The target is dihydroneopterin aldolase from Betaproteobacteria: MRTILLERLRVQASVGILEHELKSRQPLLVSIVAELPDAPLLPAADDVEHVLDYRVLRAIALDEVTRGHVNMLETLAGRIAQRLLEHDGVAAVRVRVDKPNIFPDCDAVGIEVAQRK

The starting design is a 94-residue minibinder: SADEMVDRFLDLLLSGKLTDKTLQEIKDTLRKDGLPSLAELVAEFARKVREARASGEIAKSGPTLSATAQVGDDEVTLFAYLKTEAEIEAAAAQ

Here is the predicted structure of the unmutated complex.
């Protein structure tokens, strides 16, 4: 079992349905956990081209965030999860998207989508 | 539409502007769109947030309030990180 993670990637995203959200980008935090249950504990060769790593997680997250406006955080998280599940060896994904610092009594609100093959 | 309802729900709930009438409208829209599990999820999450705010009991370690449901092939979790009274007071100071 190998778990690859990306925690609290800070991005500026066009997301949401409120009038001010439609007119500007806002900060989001993206976190990803990908599970590869059949990955060897020690790789047979030092071959990064065939190994999922955090740079791939980051690249997919950034690509989806910059693709355009998304009405829902759930849609953004779902698109990231779906693309990661297309990767060979990935059996499960959790994608969490937080809106930080929105209210005086709240550090963040967000949504997490988890999906398995 | 259902596409808009979860983000609207979260923003209204956490700003303190979610009325019972609006919550019912959101739930009804979600059910009409074939998402009854999501309708129940927003109702449960709203209850948890309102109870935490009413009691004033928020742990110092900042527990995530959450509610989870299966929506199609996805496990969907709504969550909030509520601030303690000390953190609210610090923010109000500056």
């Amino acid at each position: 079992m190998r778990t690859i993670l990306l925690e609290r990637l800070r991005v500026q995203a066009s997301v949401g349905i409120l009038e001010h959200e439609l007119k500007s980008r806002q900060p989001l935090l993206v976190s990803i956990v990908a599970e590869l249950p059949d990955a060897p504990l020690l790789p047979a060769a030092d071959d990064v081209e065939h190994v999922l790593d955090y740079r791939v997680l980051r690249a997919i997250a950034l690509d989806e965030v910059t693709r355009g406006h998304v009405n829902m955080l759930e849609t953004l998280a779902g698109r990231i999860a779906q693309r990661l599940l297309e990767h060979d060896g990935v059996a499960a994904v959790r994608v969490r998207v937080d809106k930080p610092n929105i209210f005086p009594d709240c550090d963040a609100v967000g949504i997490e989508v988890a999906q398995r093959k | 539409s259902a596409d808009e309802m979860v983000d609207r729900f979260l923003d209204l709930l956490l700003s303190g502007k979610l009325t019972d009438k609006t919550l019912q409208e959101i739930k009804d829209t979600l059910r009409k769109d074939g998402l009854p599990s999501l309708a129940e999820l927003v109702a449960e999450f709203a209850r948890k947030v309102r109870e935490a705010r009413a009691s004033g009991e928020i742990a110092k370690s900042g527990p995530t309030l959450s509610a989870t449901a299966q929506v199609g092939d996805d496990e969907v979790t709504l969550f909030a990180y509520l601030k303690t009274e000390a953190e609210i007071e610090a923010a109000a100071a500056q």

The site centres on the target strand running from Asp107 to Gln115. Beside it lie a second strand carrying Arg94, Arg96 and Lys99, a loop containing Phe103, and a helix that includes Glu74 and Ala81. All structures and binding outcomes here are computed, not measured.

Each design mutates the binder and is compared with the parent sequence, meaning the best one so far. The starting design cannot be placed on the target with confidence.

For the variant combining Asp7 to Thr and Thr77 to Tyr, predicted binding deteriorates. The mutations remove a charge from the binder's first helix and add a ring to its second strand. Neither design docks reliably, so contacts cannot explain the decline.

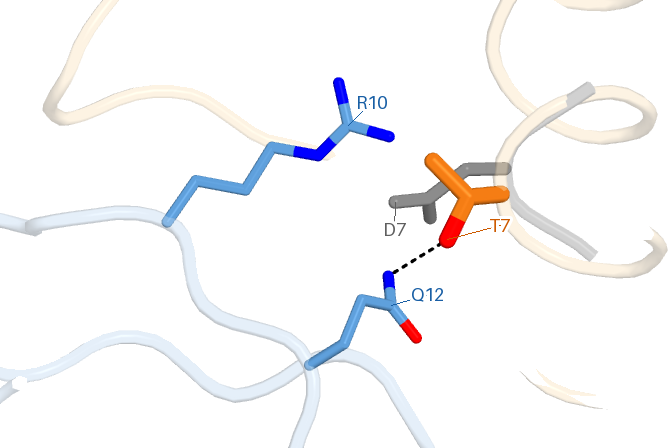
Asp7 to Thr near target Arg10 and Gln12, with the old binder laid onto the new pose, the old side chain gray, the new one orange and target residues blue. Here and below, any dashes link polar atoms that lie close in one sampled model; only those that persist from model to model count as bonds in the text.

Asp74 to Trp, compared with the parent sequence, is predicted to enhance affinity greatly. The binder now takes a definite position, with this second-strand tryptophan against target Ala81, Val113, Ala114 and Gln115. A large ring probably suits this mostly nonpolar patch much better than a small carboxylate, which is costly to remove from water. Trp74 is carried forward.

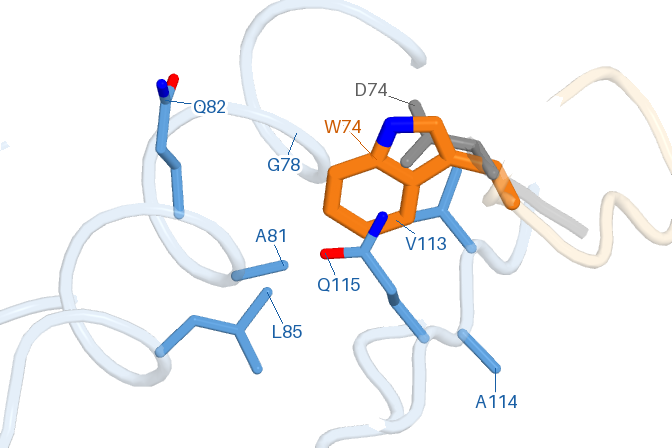
Asp74 to Trp among target Ala81, Leu85, Val113, Ala114 and Gln115.

Following Arg8 to His and Val76 to Glu, the modelled complex shows severely impaired binding. In the parent sequence, helical Arg8 only grazes target Ile17, and strand residue Val76 brushes target Glu74 and Glu112. The variant has no dependable placement. A new acid near two target acids may be repelled, though either mutation could be responsible.

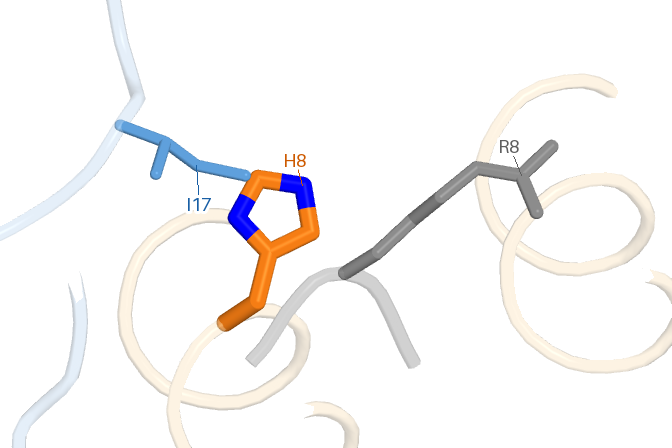
Arg8 to His beside target Ile17, with the variant laid onto the earlier pose.

Should Glu75 to Gln and Tyr81 to Phe be made, recognition of the target is expected to deteriorate. Both strand positions keep their backbone hydrogen bonds. However, Gln75 lacks the salt bridge to target Arg94, and Phe81, having no hydroxyl, loses the hydrogen bond to target Arg96. These losses may outweigh a new contact between binder Phe79 and target Ile111.

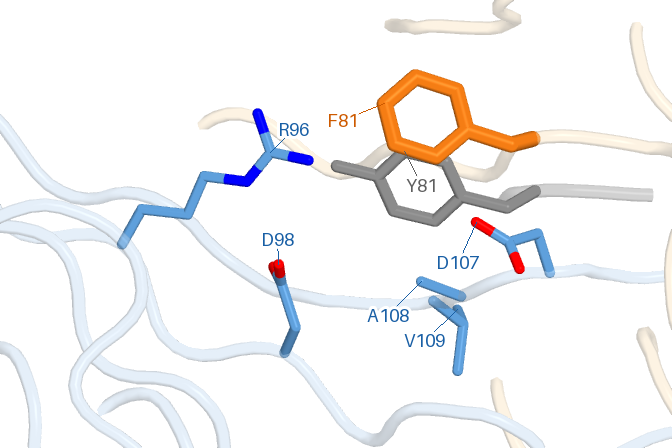
Tyr81 to Phe near target Arg96, Asp107 and Ala108.

Two mutations are made in the binder's second strand: Val76 to Arg and Phe79 to Tyr. The computed outcome for binding is a steep decline. The parent's Phe79 lies against target Arg96, Gly110 and Glu112, while Val76 makes only marginal contact. The variant no longer docks convincingly. Added bulk and polarity may disturb the strand's fit, but the two effects cannot be separated.

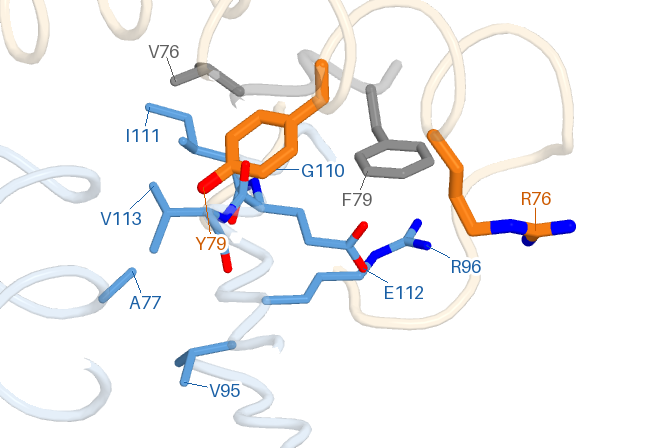
Phe79 to Tyr and Val76 to Arg, laid onto the earlier pose near target Arg96, Ile111 and Glu112.

With Leu14 to Met and Tyr81 to Lys installed, the design is predicted to be a superior binder. In the first helix, flexible Met14 keeps leucine's contacts with target Phe103 and Val109 and also reaches Cys106. Lys81 gives up target Arg96 for a salt bridge with target Asp107, preserving the backbone pairing. Binder Phe79 also shifts from target Glu112 toward Asp98 and Ile111. Either mutation may supply the gain, and both join the parent sequence.

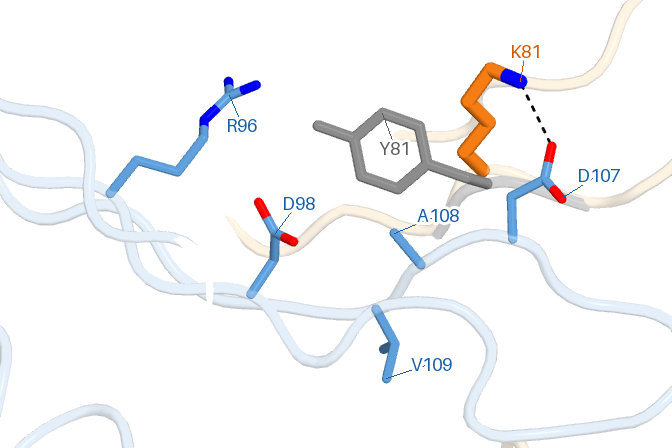
Tyr81 to Lys near target Arg96, Asp98 and Asp107.

For the Thr77 to Tyr variant, modelled binding deteriorates. The strand keeps its backbone bond to target Glu112, and the ring adds packing against that residue, but binder Asp73 loses a hydrogen bond to target Gln115. Accommodating the ring may shift the nearby loop. An added contact has to be weighed against what moves elsewhere.

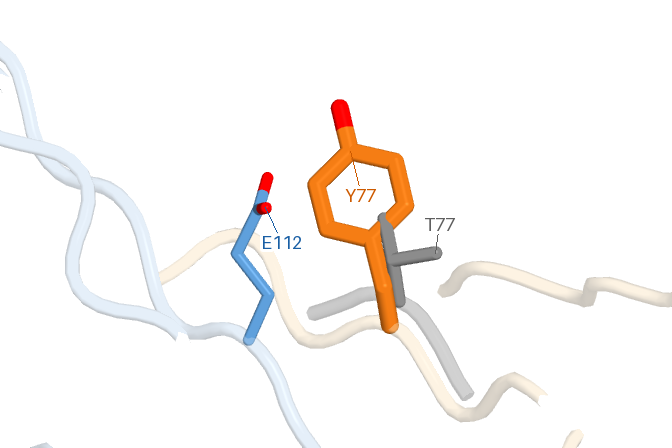
Thr77 to Tyr beside target Glu112.

Glu4 to Leu with Ala80 to Leu, compared with the parent sequence, is predicted to reduce affinity. Leu4, in the opening loop, adds target Asn71 to an existing contact with Met72. On the strand, Leu80 presses against target Cys106 and Val109, where alanine made little contact. Binder Met14 meanwhile loses target Cys106, suggesting that the two side chains compete for space, and binder Asp73 loses its hydrogen bond.

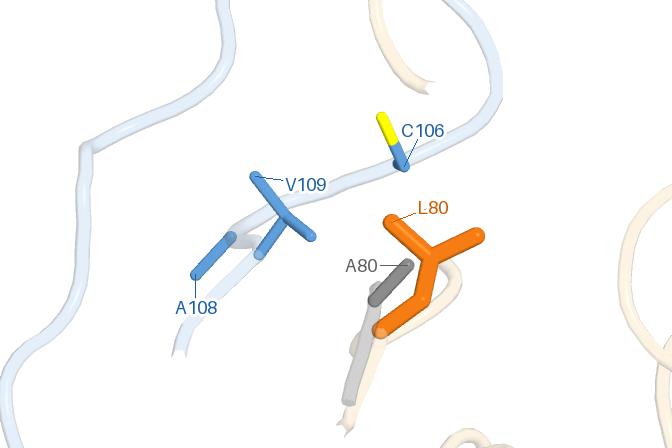
Ala80 to Leu near target Cys106, Ala108 and Val109.

Following Glu4 to Val and Glu75 to Trp, the complex shows far weaker predicted binding. The parent's Glu4 rests on target Met72 and its Glu75 pairs with target Arg94, whereas the variant's position is uncertain. Losing that salt bridge is a plausible cause, consistent with the Gln75 design, although neither design isolates it.

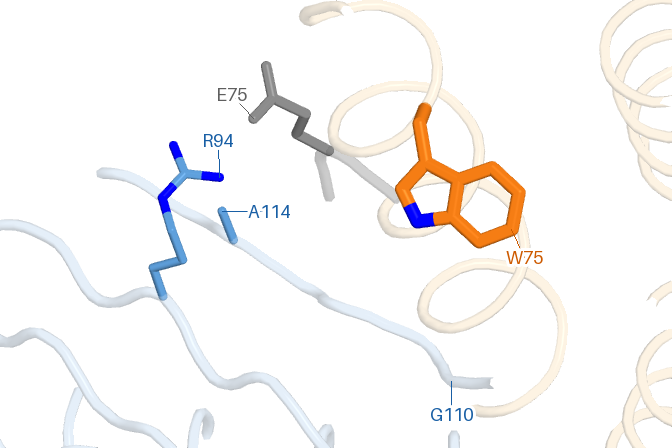
Glu75 to Trp, laid onto the earlier pose near target Arg94 and Ala114.

Should Glu4 to Gly and Thr84 to Ser be made, recognition of the target is expected to improve. Gly4 trades packing on target Met72 for a backbone hydrogen bond to target Glu74. Binder Val6 gains a backbone bond to the same glutamate, binder Asp3 no longer sits close to its like charge, and binder Asp7 gains contact with target Leu73.

Backbone NH groups at the start of a helix are natural partners for a carboxylate, and a small, uncharged glycine may let them approach. Loop position 84 has no lasting target contact before or after, so glycine is the likelier contributor, though it is not tested alone. Both mutations are carried forward.

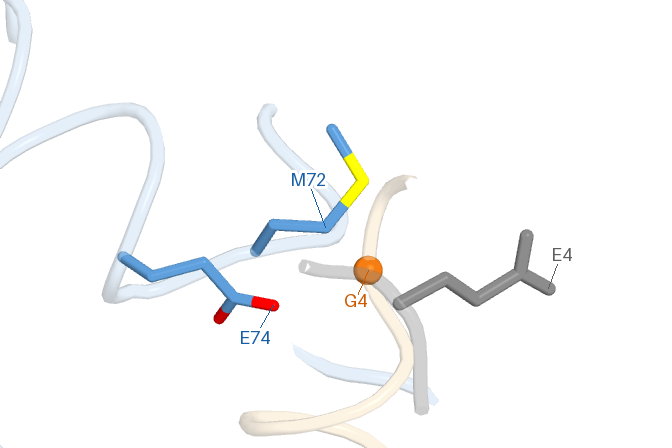
Glu4 to Gly beside target Met72 and Glu74.

The binder receives Trp74 to His and Phe79 to Glu. The predicted outcome for binding is a large decline. The smaller histidine keeps target Val113 and Gln115 but loses Ala81, Leu85 and Ala114. Glu79 forms a salt bridge with target Arg96 yet gives up phenylalanine's packing on Asp98, Val109, Gly110 and Ile111. The binder's first helix also loses bonds to target Glu74. A new charge pair apparently cannot repay these losses.

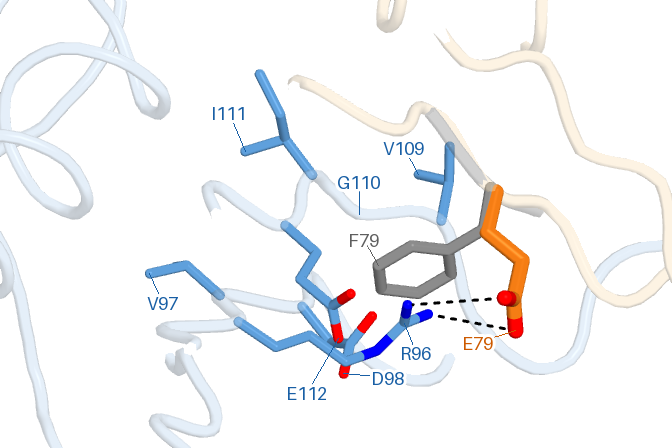
Phe79 to Glu among target Arg96, Asp98, Val109 and Ile111.

With Ala2 to Leu installed, the design is modelled as an equivalent binder. Either side chain at this loop position only skims target Glu74, so the extra nonpolar surface probably has little to bury against. Binder Lys83 loses its salt bridge to target Asp107 without evident cost. The parent sequence keeps Ala2.

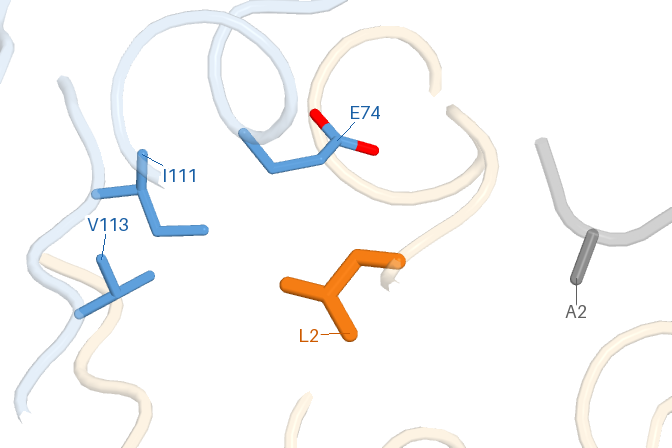
Ala2 to Leu near target Glu74, Ile111 and Val113, with the old binder laid onto the new pose.

For the Ala2 to Glu variant, predicted binding persists essentially unchanged. The glutamate scarcely reaches target Thr75, much as alanine scarcely reaches target Glu74. Tolerance of both a nonpolar and a charged replacement suggests a position at the margin of the interface. Alanine again stays.

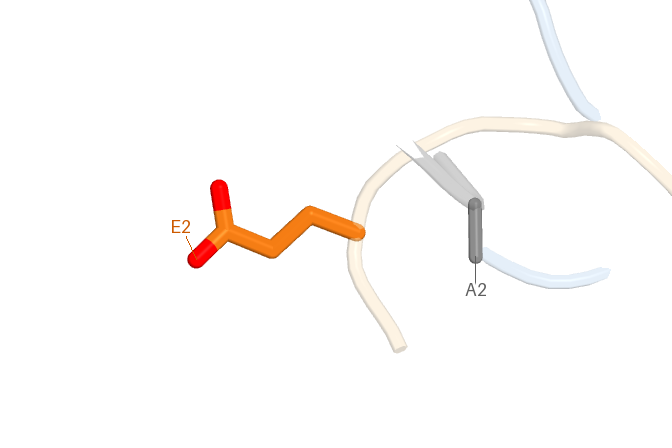
Ala2 to Glu, with the old binder laid onto the new pose and no target residue close enough to draw.

Asp7 to Pro with Lys81 to Tyr, compared with the parent sequence, is predicted to reduce affinity. Binder Asp7 hydrogen-bonds to target Leu73 and Glu74 and forms a salt bridge with Lys99. Proline, lacking both a charge and a backbone NH, retains only contact with target Met72. Tyr81 recovers its hydrogen bond to target Arg96 but forfeits the salt bridge to Asp107. Either lost charge pair could matter.

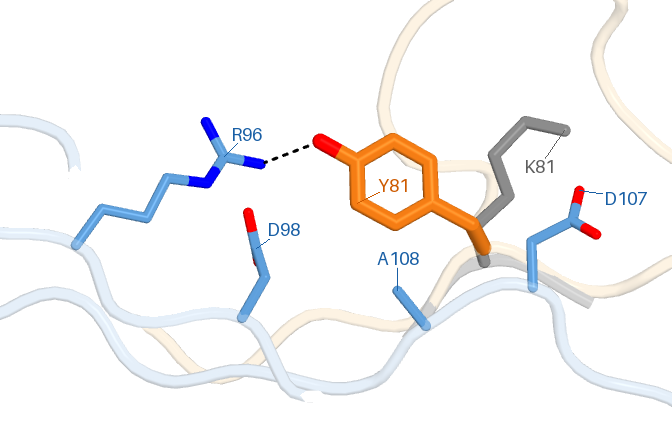
Lys81 to Tyr near target Arg96, Asp107 and Ala108.

Following Asp7 to Met and Met14 to Ile, the computed complex shows impaired binding. Ile14 touches the same target residues as its predecessor, which points suspicion toward position 7. Met7 lies against target Lys99 but cannot pair with its charge, and the hydrogen bonds to target Leu73 and Glu74 disappear.

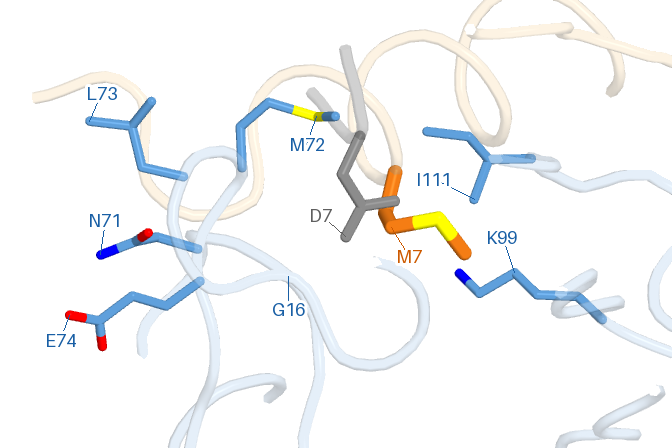
Asp7 to Met among target Met72, Leu73, Glu74 and Lys99.

Should Val6 to His and Ser15 to Gly be made in the first helix, recognition of the target is expected to deteriorate. His6 hydrogen-bonds to target Glu74 and reaches Ile111, but the backbone bonds from binder positions 6 and 7 to that glutamate are lost. Gly15 largely loses serine's contact with target Phe103 and may also loosen the helix. Neither mutation is kept.

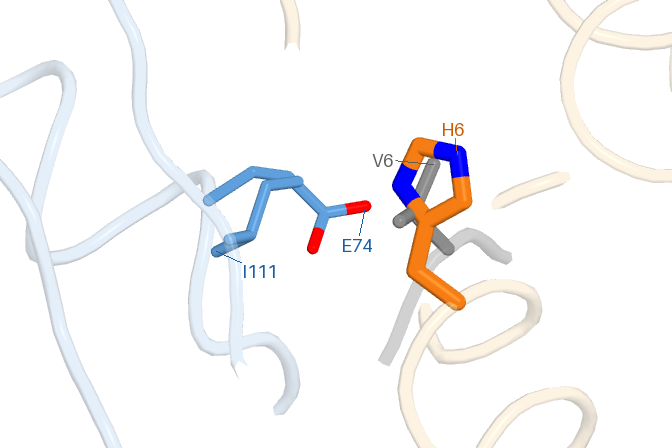
Val6 to His beside target Glu74 and Ile111.

The best design overall carries Glu4 to Gly, Leu14 to Met, Asp74 to Trp, Tyr81 to Lys and Thr84 to Ser, and is predicted to bind far better than the start: SADGMVDRFLDLLMSGKLTDKTLQEIKDTLRKDGLPSLAELVAEFARKVREARASGEIAKSGPTLSATAQVGDWEVTLFAKLKSEAEIEAAAAQ

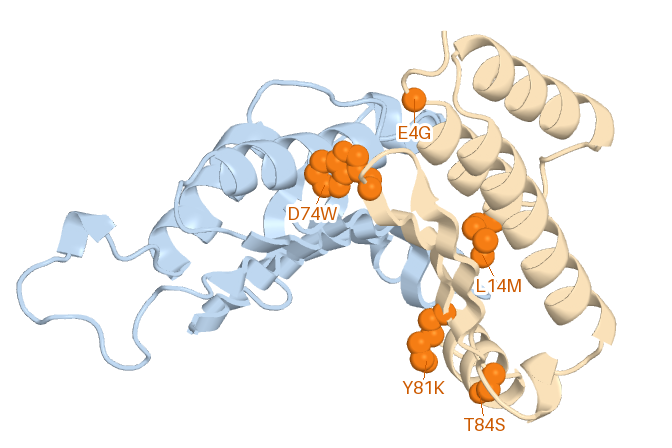
The final complex, with the target pale blue, the binder pale orange and side chains that differ from the start as orange spheres.

The predictions favor a binder strand that pairs, backbone to backbone, with the target through binder positions 75, 77, 79 and 81. The clearest preference is for a large aromatic residue at position 74, where tryptophan covers target Ala81, Leu85 and Val113. With less certainty, because the mutations come in pairs, they favor phenylalanine at 79, an acid at 75 facing target Arg94, and lysine at 81 facing target Asp107.

Around the binder's first helix, they favor glycine at 4 and a backbone free to approach target Glu74, aspartate at 7 for target Lys99, and a nonpolar residue such as methionine at 14 for target Phe103, Cys106 and Val109. Binder position 2 appears tolerant. The designs that fare worse suggest avoiding charge at binder position 76, bulk at 77 and 80, and any mutation that trades broad aromatic packing or the helix's backbone bonds for an isolated new contact.